The target is a DUF3489 domain-containing protein from Paracoccaceae. The site considered here is a mostly helical surface bordered by strands and a loop, where basic side chains surround small and hydrophobic residues. The binder is an antibody Fv.

Target sequence: MARTVKTKDDPATQPVEAPDATTTTTETAARTPRPGSKLAKVVELLEGGAGATIAEIMAATSWQQHTVRGAFAGSITKKLGRALTSEKIEGRGRVYRIAARQD

Starting binder: VH: EVQLQQSGAELVRPGASVKLSCKASGYTESIDSFHWVKQTPVHGLEWIGAIYDDGDSAVYNQKFKGKATLTADISSTTAYMELRSLTSEDSAVYFCISIIIVTISEYWGQGTTLTVSS VL: DIVMTQSPSSLAVSAGEKVTLSCKSSQSLLIPELGLNALAWYQQKPGLSPTLLIYWADTRQSGVPDRFTGSGSGTDFTLTITSVQAEDLAVYYCKQYTYTQTFGGGTKLEIK

Folding the sequences together gives this model.
Amino acid sequence: MARTVKTKDDPATQPVEAPDATTTTTETAARTPRPGSKLAKVVELLEGGAGATIAEIMAATSWQQHTVRGAFAGSITKKLGRALTSEKIEGRGRVYRIAARQD
Amino acid sequence: EVQLQQSGAELVRPGASVKLSCKASGYTESIDSFHWVKQTPVHGLEWIGAIYDDGDSAVYNQKFKGKATLTADISSTTAYMELRSLTSEDSAVYFCISIIIVTISEYWGQGTTLTVSS
Amino acid sequence: DIVMTQSPSSLAVSAGEKVTLSCKSSQSLLIPELGLNALAWYQQKPGLSPTLLIYWADTRQSGVPDRFTGSGSGTDFTLTITSVQAEDLAVYYCKQYTYTQTFGGGTKLEIK
Repeated sequence: MARTVKTKDDPATQPVEAPDATTTTTETAARTPRPGSKLAKVVELLEGGAGATIAEIMAATSWQQHTVRGAFAGSITKKLGRALTSEKIEGRGRVYRIAARQD
Repeated sequence: EVQLQQSGAELVRPGASVKLSCKASGYTESIDSFHWVKQTPVHGLEWIGAIYDDGDSAVYNQKFKGKATLTADISSTTAYMELRSLTSEDSAVYFCISIIIVTISEYWGQGTTLTVSS
Repeated sequence: DIVMTQSPSSLAVSAGEKVTLSCKSSQSLLIPELGLNALAWYQQKPGLSPTLLIYWADTRQSGVPDRFTGSGSGTDFTLTITSVQAEDLAVYYCKQYTYTQTFGGGTKLEIK
């Protein structure tokens, strides 16, 4: 069966939702996750001083591993424009971080 | 300088096994995963699977389960693929690919030619 | 299984011309949690390994010239090469990577 859900024929009502009723979207709005969303939770964990492992993010979001990896490569870096780093920490595994915003 | 160096060409008999290697060097960021791809004139490019460095997990194309086993040695940054019960259908060029999520980078090895002679 | 179908299988054009390559998937490549289409384009020049051109359907990899443009969503995707150059002689593959990965059959581009 080749039929699937189509996602890009309606730019005014895109599947990526607007954060409020305002349709005036700015680059800042597109580069900030919607408050309360799972992506906002991922950013909060990654901005924290402790960072997060993929397993910790999976637990916090209920996402599968491949979705978390896609969020790193697509949502954090491409859509939000944030710089991601990682390091291996003994006893914890690979820990990912992003720099906190300077506001 | 980033390099992904694959082991040399192999000529093997049907029924044997072979273990191909893929060594990464010159990386400034940690490698997230190694992937393997088979190329033949008949089937083009076929993804075999991936081995990740955040866990002891590998994900396989269903077609290659039982045929391929993926492993990695993190300390030497070397990925391995073992192909078992070889037949002429396994004759191909095999590529390894390293993925670095933090830089969104993808590096391909030069390919290893496997010939299974009947 | 997600089947990837590319067309045409081959074409030949003059340098400077515009080409459009089609890639169609049997299922939507949209990842709902991310709002992104998991579609990549690769270039394989004769005798060489493939190189990544485009990921997430429309994002150029670093170092890829502006004449390469990816577009499309859902099940229908296009690679456009404006002002084709002699060095663009290659086979172009699309690949889906929603969970497992599947390549299309490729489009061979020749320069007259």

All structures and effects are determined by computation and not by experiment. Binder residues carry H: for the heavy chain or L: for the light chain, target residues have no prefix, and numbering is sequential along each chain.

In the starting model, H:D32 and H:D54 form salt bridges with R69, while H:Y52 and H:I101 rest against it. H:V102 covers L84, T85 and Y96, and L:L34, L:L36 and L:W56 lie along the helix around G70 and G74. This design is the first running best.

Trial 1 combines Y to F at position H:52, S to D at H:57, I to D at H:101 and S to G at L:28. H:Y52 lies against R69, H:S57 grazes Q65, H:I101 touches R69 and F72, and L:S28 has no lasting contact. If we introduce these replacements, what we see is much looser predicted binding. No reliable pose emerges. Placing a charge against F72 is a plausible cause, though the four effects cannot be separated.

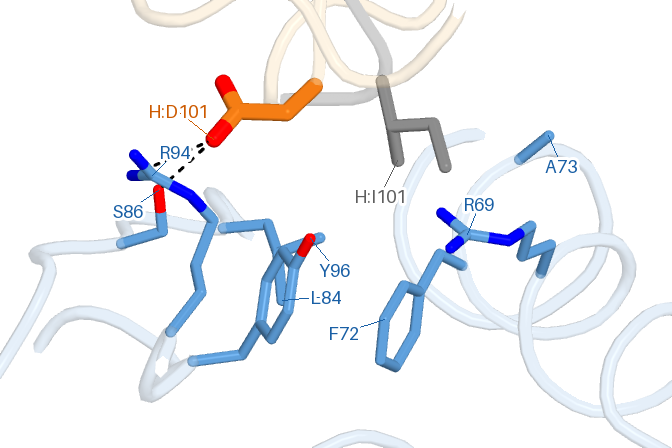
I to D at H:101 near R69, F72 and Y96, with the old side chain gray, the new one orange and target residues blue. Here and below, any dashes link polar atoms that lie close in one sampled model; only those that persist from model to model count as bonds in the text.

Trial 2 makes S to T at position H:57, I to V at H:104, Q to A at L:61 and Y to D at L:99. H:S57 grazes Q65, H:I104 touches T77, L:Q61 has no stable contact, and L:Y99 meets H66. Scored against the target, the variant shows essentially no change in predicted affinity. In a shifted pose, H:V104 touches A73 and T77, L:D99 still meets H66, and the other two make no lasting contact. Gains and losses could be cancelling.

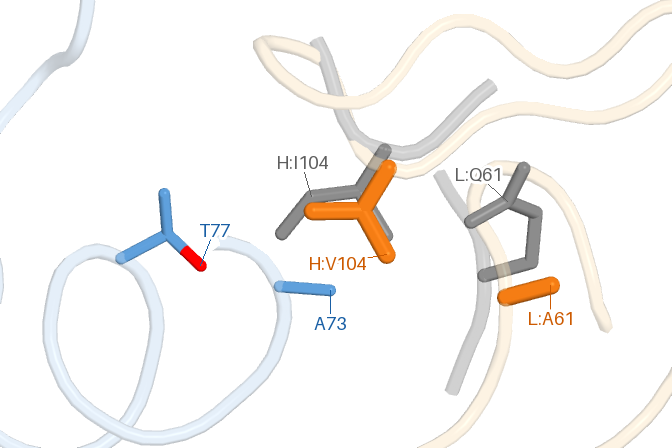
I to V at H:104 and Q to A at L:61, shown with A73 and T77.

Trial 3 is Y to S at position H:52, where the ring lies against R69. For predicted binding, this replacement is harmful. The serine makes no stable contact, and the binder adopts a different pose. An aromatic ring offers arginine a broad, electron-rich face, which serine probably cannot replace.

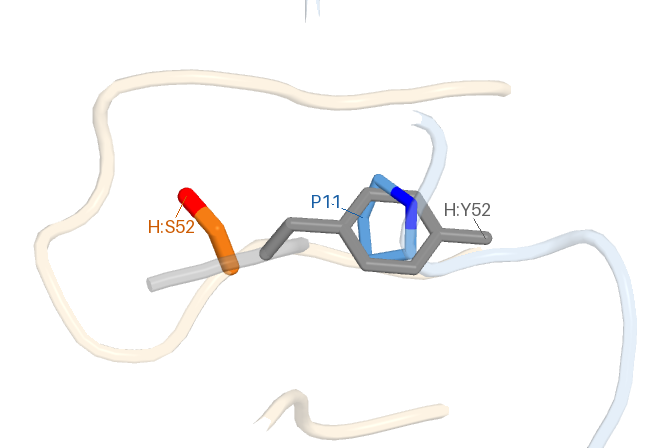
Y to S at H:52, shown with P11.

Trial 4 is G to D at position L:35, where glycine only brushes K79. The variant behaves as an improved binder in the prediction. The pose shifts and L:D35 forms a salt bridge with K79, so the gain likely comes from giving this lysine an acidic partner. This design becomes the running best.

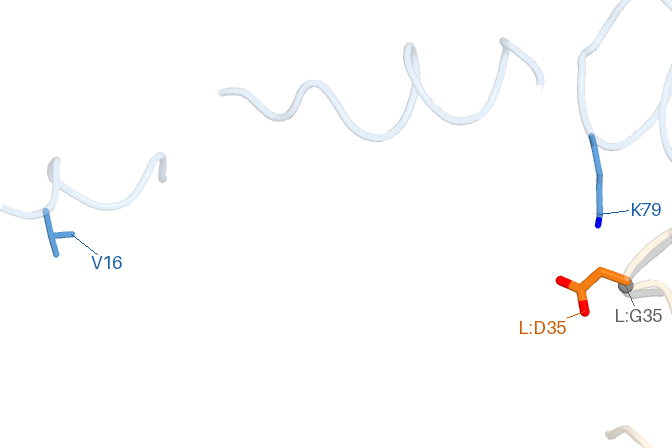
G to D at L:35, shown with V16 and K79.

Trial 5 pairs D to V at position H:32 with L to A at L:36. The aspartate pairs with R69 and hydrogen-bonds to Y96, while the leucine covers G74 and K79. With these introduced, predicted affinity falls sharply. The complex has no trustworthy pose. Valine cannot make the aspartate's polar bonds and alanine offers less surface, so either could be responsible.

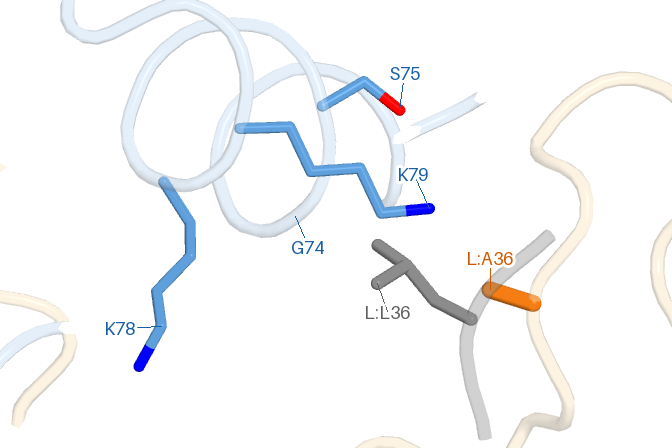
L to A at L:36, shown with G74, K78 and K79.

Trial 6 makes I to K at position H:101 and L to N at L:34. H:I101 touches R69 and F72. L:L34 now contacts W63, T67, G70 and A71, and its backbone hydrogen-bonds to K79. If we introduce both, what we see is far looser predicted binding. No dependable pose is found. Two hydrophobic contacts have turned polar, and the lysine may also repel R69.

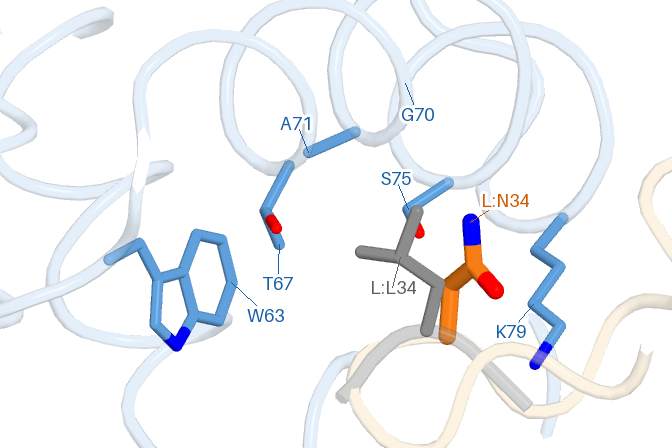
L to N at L:34, shown with W63, T67, G70 and A71.

Trial 7 pairs D to N at position H:32, the partner of R69 and Y96, with L to E at L:34, which covers the patch from W63 to A71. This variant shows a large loss in computed affinity. Its pose is uncertain. Removing a charge beside R69 and adding one on a largely nonpolar patch could both be costly.

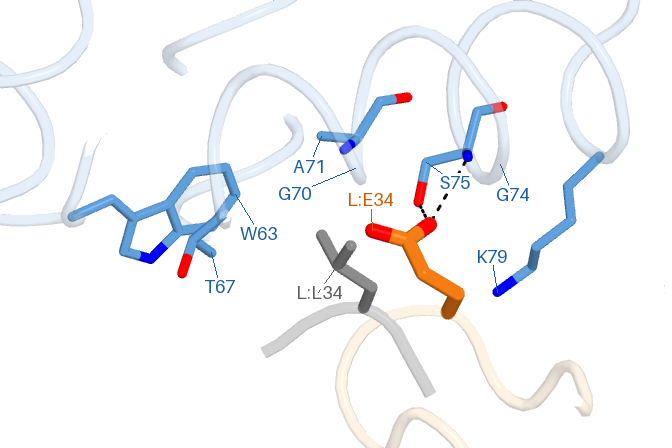
L to E at L:34, shown with W63, T67, G70 and A71.

Trial 8 takes D to N at position H:32 alone, again changing the partner of R69 and Y96. For predicted binding, the replacement is harmful. Asparagine keeps the hydrogen bond to Y96 but loses the salt bridge. H:D53 now pairs with R69 and H:S30 rests against R94, while L:T59 loses its packing with K78. Since the two side chains are similar in shape, the charge probably matters. The milder loss also suggests that L:E34 adds damage in trial 7.

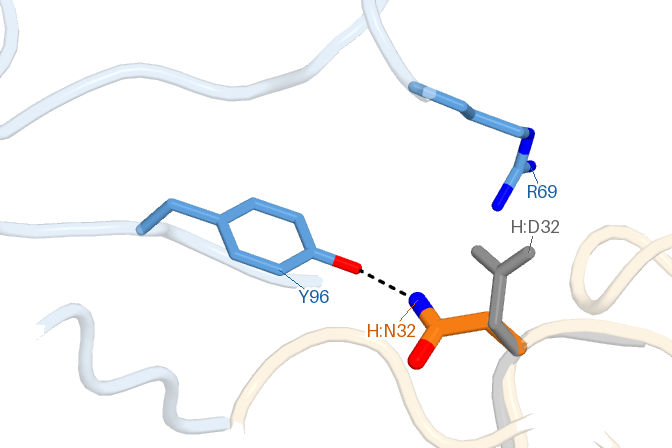
D to N at H:32, shown with R69 and Y96.

Trial 9 is Y to F at position L:99, which lies against H66. The variant is predicted to behave much like the running best. Phenylalanine keeps the contact, although the pose shifts and L:W56 loses a hydrogen bond to the A73 backbone. The hydroxyl appears dispensable.

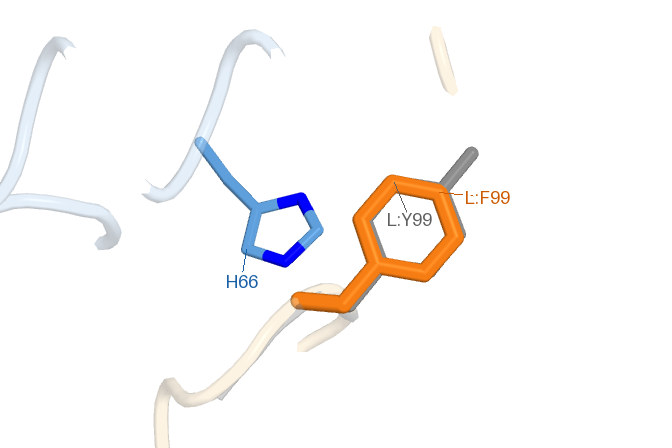
Y to F at L:99, shown with H66.

Trial 10 combines Y to D at position H:52, I to L at H:104, L to I at L:34 and L to Y at L:36. The old residues touch R69, T77, the patch from W63 to A71, and G74 with K79, respectively. With these introduced, predicted affinity drops steeply. There is no reliable pose to explain why. Four contacts change together, so none can be singled out.

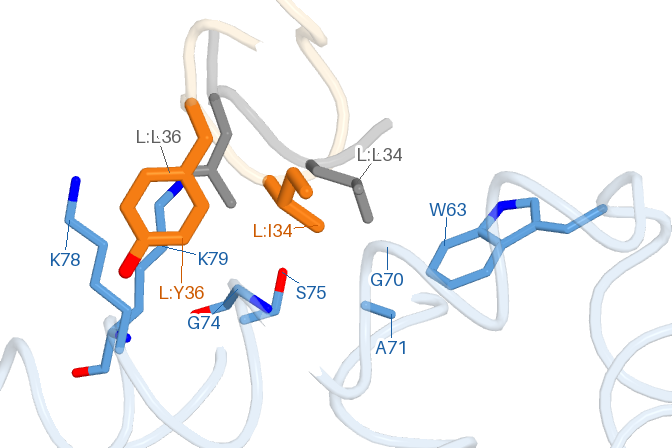
L to I at L:34 and L to Y at L:36, shown with G70, A71, G74 and K79.

Trial 11 makes Y to R at position H:52, which rests on R69, and D to H at L:35, which pairs with K79. If we introduce them, what we see is looser predicted binding. H:R52 still touches R69 but brings a like charge close, and L:H35 merely grazes K79. The pose shifts, and L:W56 loses its hydrogen bond to A73. Both repulsion and the lost salt bridge may contribute.

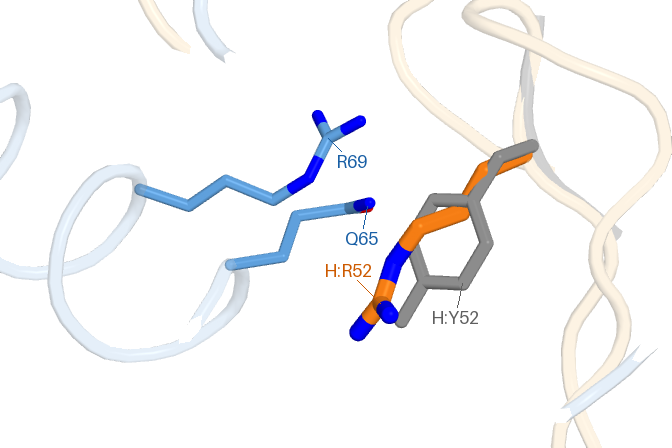
Y to R at H:52, shown with Q65 and R69.

Trial 12 is L to Y at position L:34, which contacts W63, T67, G70 and A71. The variant shows a loss in predicted affinity. Tyrosine adds hydrogen bonds to the backbone of T67 and A71 but gives up W63. As the pose shifts, H:Y52 reaches Q65, while L:W56 loses its G70 contact and its hydrogen bond to A73. Leucine's shape seems to suit this patch, and extra hydrogen bonds need not repay a disturbed fit.

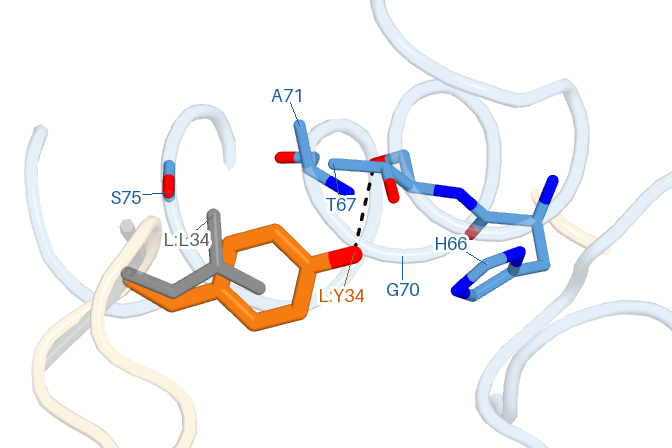
L to Y at L:34, shown with T67, G70 and A71.

Trial 13 pairs Y to L at position H:52, next to R69, with D to P at L:35, the partner of K79. For computed binding, the pair is harmful. H:L52 only brushes Q65 and R69, while L:P35 touches V16 and K79 without a salt bridge. In the shifted pose, L:L34 leaves W63 and T67, and its backbone bonds to S75 in place of K79. Either the missing ring or the altered light-chain loop could explain the loss.

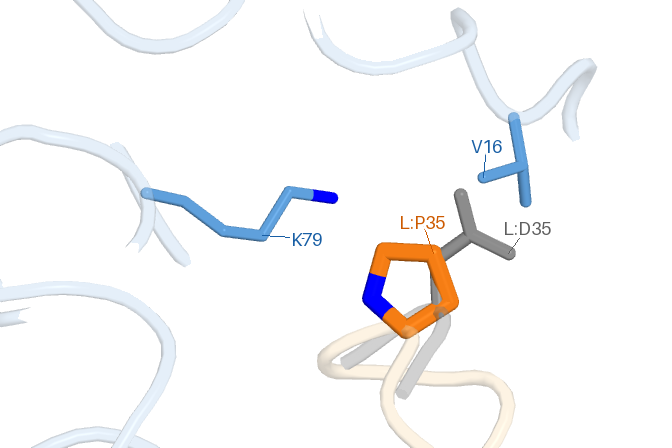
D to P at L:35, shown with V16 and K79.

Trial 14 makes G to N at position H:55, which has no lasting contact, and I to V at H:104, which touches T77. The variant behaves as a greatly improved binder in the prediction. H:N55 grazes Q65, H:V104 touches both A73 and T77, and H:D32 packs against R69. The smaller valine may sit better on the helix, but it also appears in the neutral trial 2, and neither replacement is tested alone. Both enter the running best.

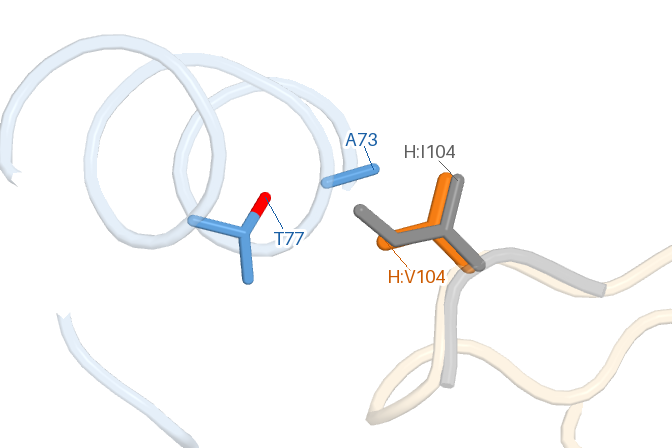
I to V at H:104, shown with A73 and T77.

Trial 15 combines D to Y at position H:56, S to R at H:57, P to V at L:32 and L to F at L:34. Only L:L34 has stable contacts, with the patch from W63 to A71 and, through its backbone, K79. With these introduced, predicted affinity falls. L:F34 loses W63 and K79, and of the other three only H:R57 reaches the target, grazing Q65. The pose shifts: L:L36 gains K78, but L:E33 leaves W63 and T67, and L:W56 leaves G70. The resemblance to trial 12 suggests, without isolating it, that a ring fits poorly at L:34.

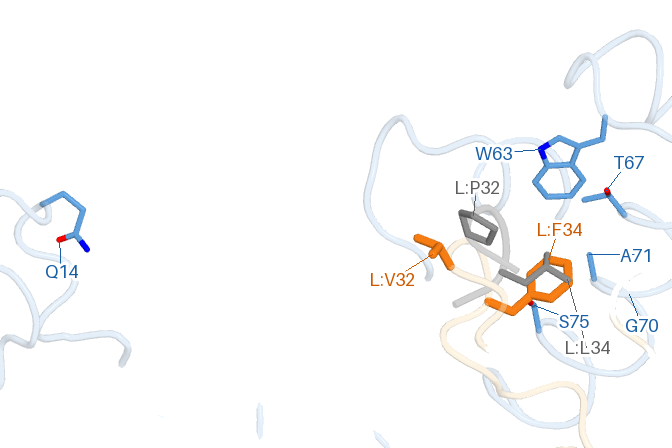
L to F at L:34 and P to V at L:32, shown with W63, T67, G70 and A71.

Trial 16 is S to D at position H:30, which hydrogen-bonds to R94. If we introduce it, what we see is steady predicted binding. H:D30 forms a salt bridge with R94 and, as the pose shifts, H:D53 forms one with K88, while H:D32 loses its packing against R69. These charge pairs may barely repay the cost of shedding water.

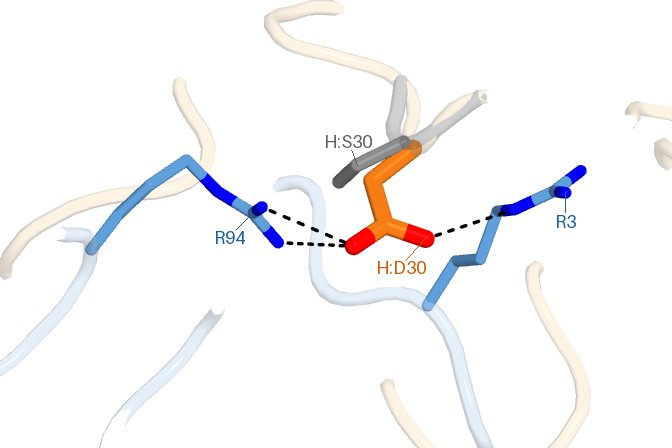
S to D at H:30, shown with R3 and R94.

Trial 17 makes S to A at position H:30, D to V at H:53, D to G at H:56 and L to V at L:29. H:S30 hydrogen-bonds to R94, H:D53 forms a salt bridge with it, and the other two have no lasting contact. The variant shows a gain in predicted affinity. H:A30 rests against R94, while the other new residues make no stable contact. H:N55 gains a hydrogen bond to Q65 and L:L36 reaches K78, although H:D32 and L:T59 lose packing against R69 and K78, respectively. The loops may settle more favorably, but the contacts do not identify a cause. All four replacements are kept.

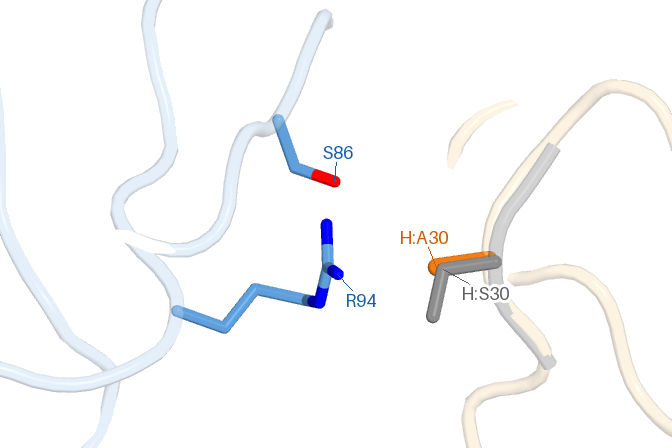
S to A at H:30, shown with S86 and R94.

This design is the best overall, with a confidently modelled interface and predicted binding far better than the start. It carries the replacements from trials 4, 14 and 17.

Final binder: VH: EVQLQQSGAELVRPGASVKLSCKASGYTEAIDSFHWVKQTPVHGLEWIGAIYVDNGSAVYNQKFKGKATLTADISSTTAYMELRSLTSEDSAVYFCISIIIVTVSEYWGQGTTLTVSS VL: DIVMTQSPSSLAVSAGEKVTLSCKSSQSVLIPELDLNALAWYQQKPGLSPTLLIYWADTRQSGVPDRFTGSGSGTDFTLTITSVQAEDLAVYYCKQYTYTQTFGGGTKLEIK

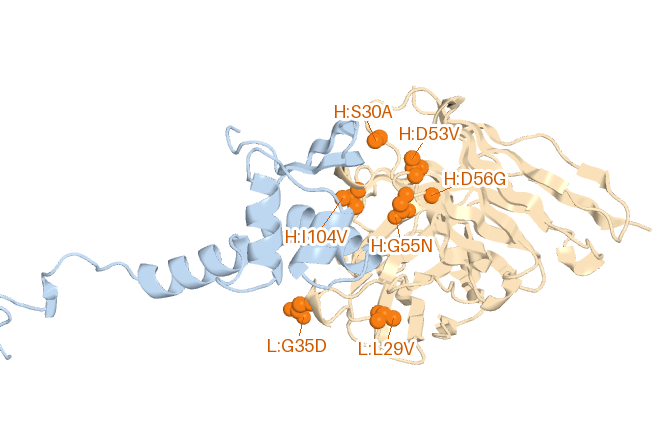
The whole final complex, with the target pale blue, the binder pale orange and side chains that differ from the start as orange spheres.

The predictions favor a binder that surrounds R69 with acids at H:32 and H:54, tyrosine at H:52 and isoleucine at H:101. They favor aliphatic cover on the helix and strands: leucine at L:34 over W63, T67, G70 and A71, leucine at L:36 over G74, and valines at H:102 and H:104. L:W56 adds a broad contact with the helix and a hydrogen bond to A73. Of these, H:54, H:102 and L:56 are never varied, so their roles rest on the model's contacts alone.

Around this core, the predictions favor polar partners for Q65 at H:55 and H:57, and for K78 at L:58 and L:59. Aspartate is favored at L:35, although its salt bridge to K79 is not among the final model's firm contacts. L:99 tolerates change, and R94 appears not to need an acidic partner. The changes to avoid, by these predictions, are neutralizing H:32, removing the ring at H:52, and putting aromatic or polar residues at L:34. Charge at H:101 and added positive charge beside R69 also look unfavorable, though both are seen only alongside other replacements.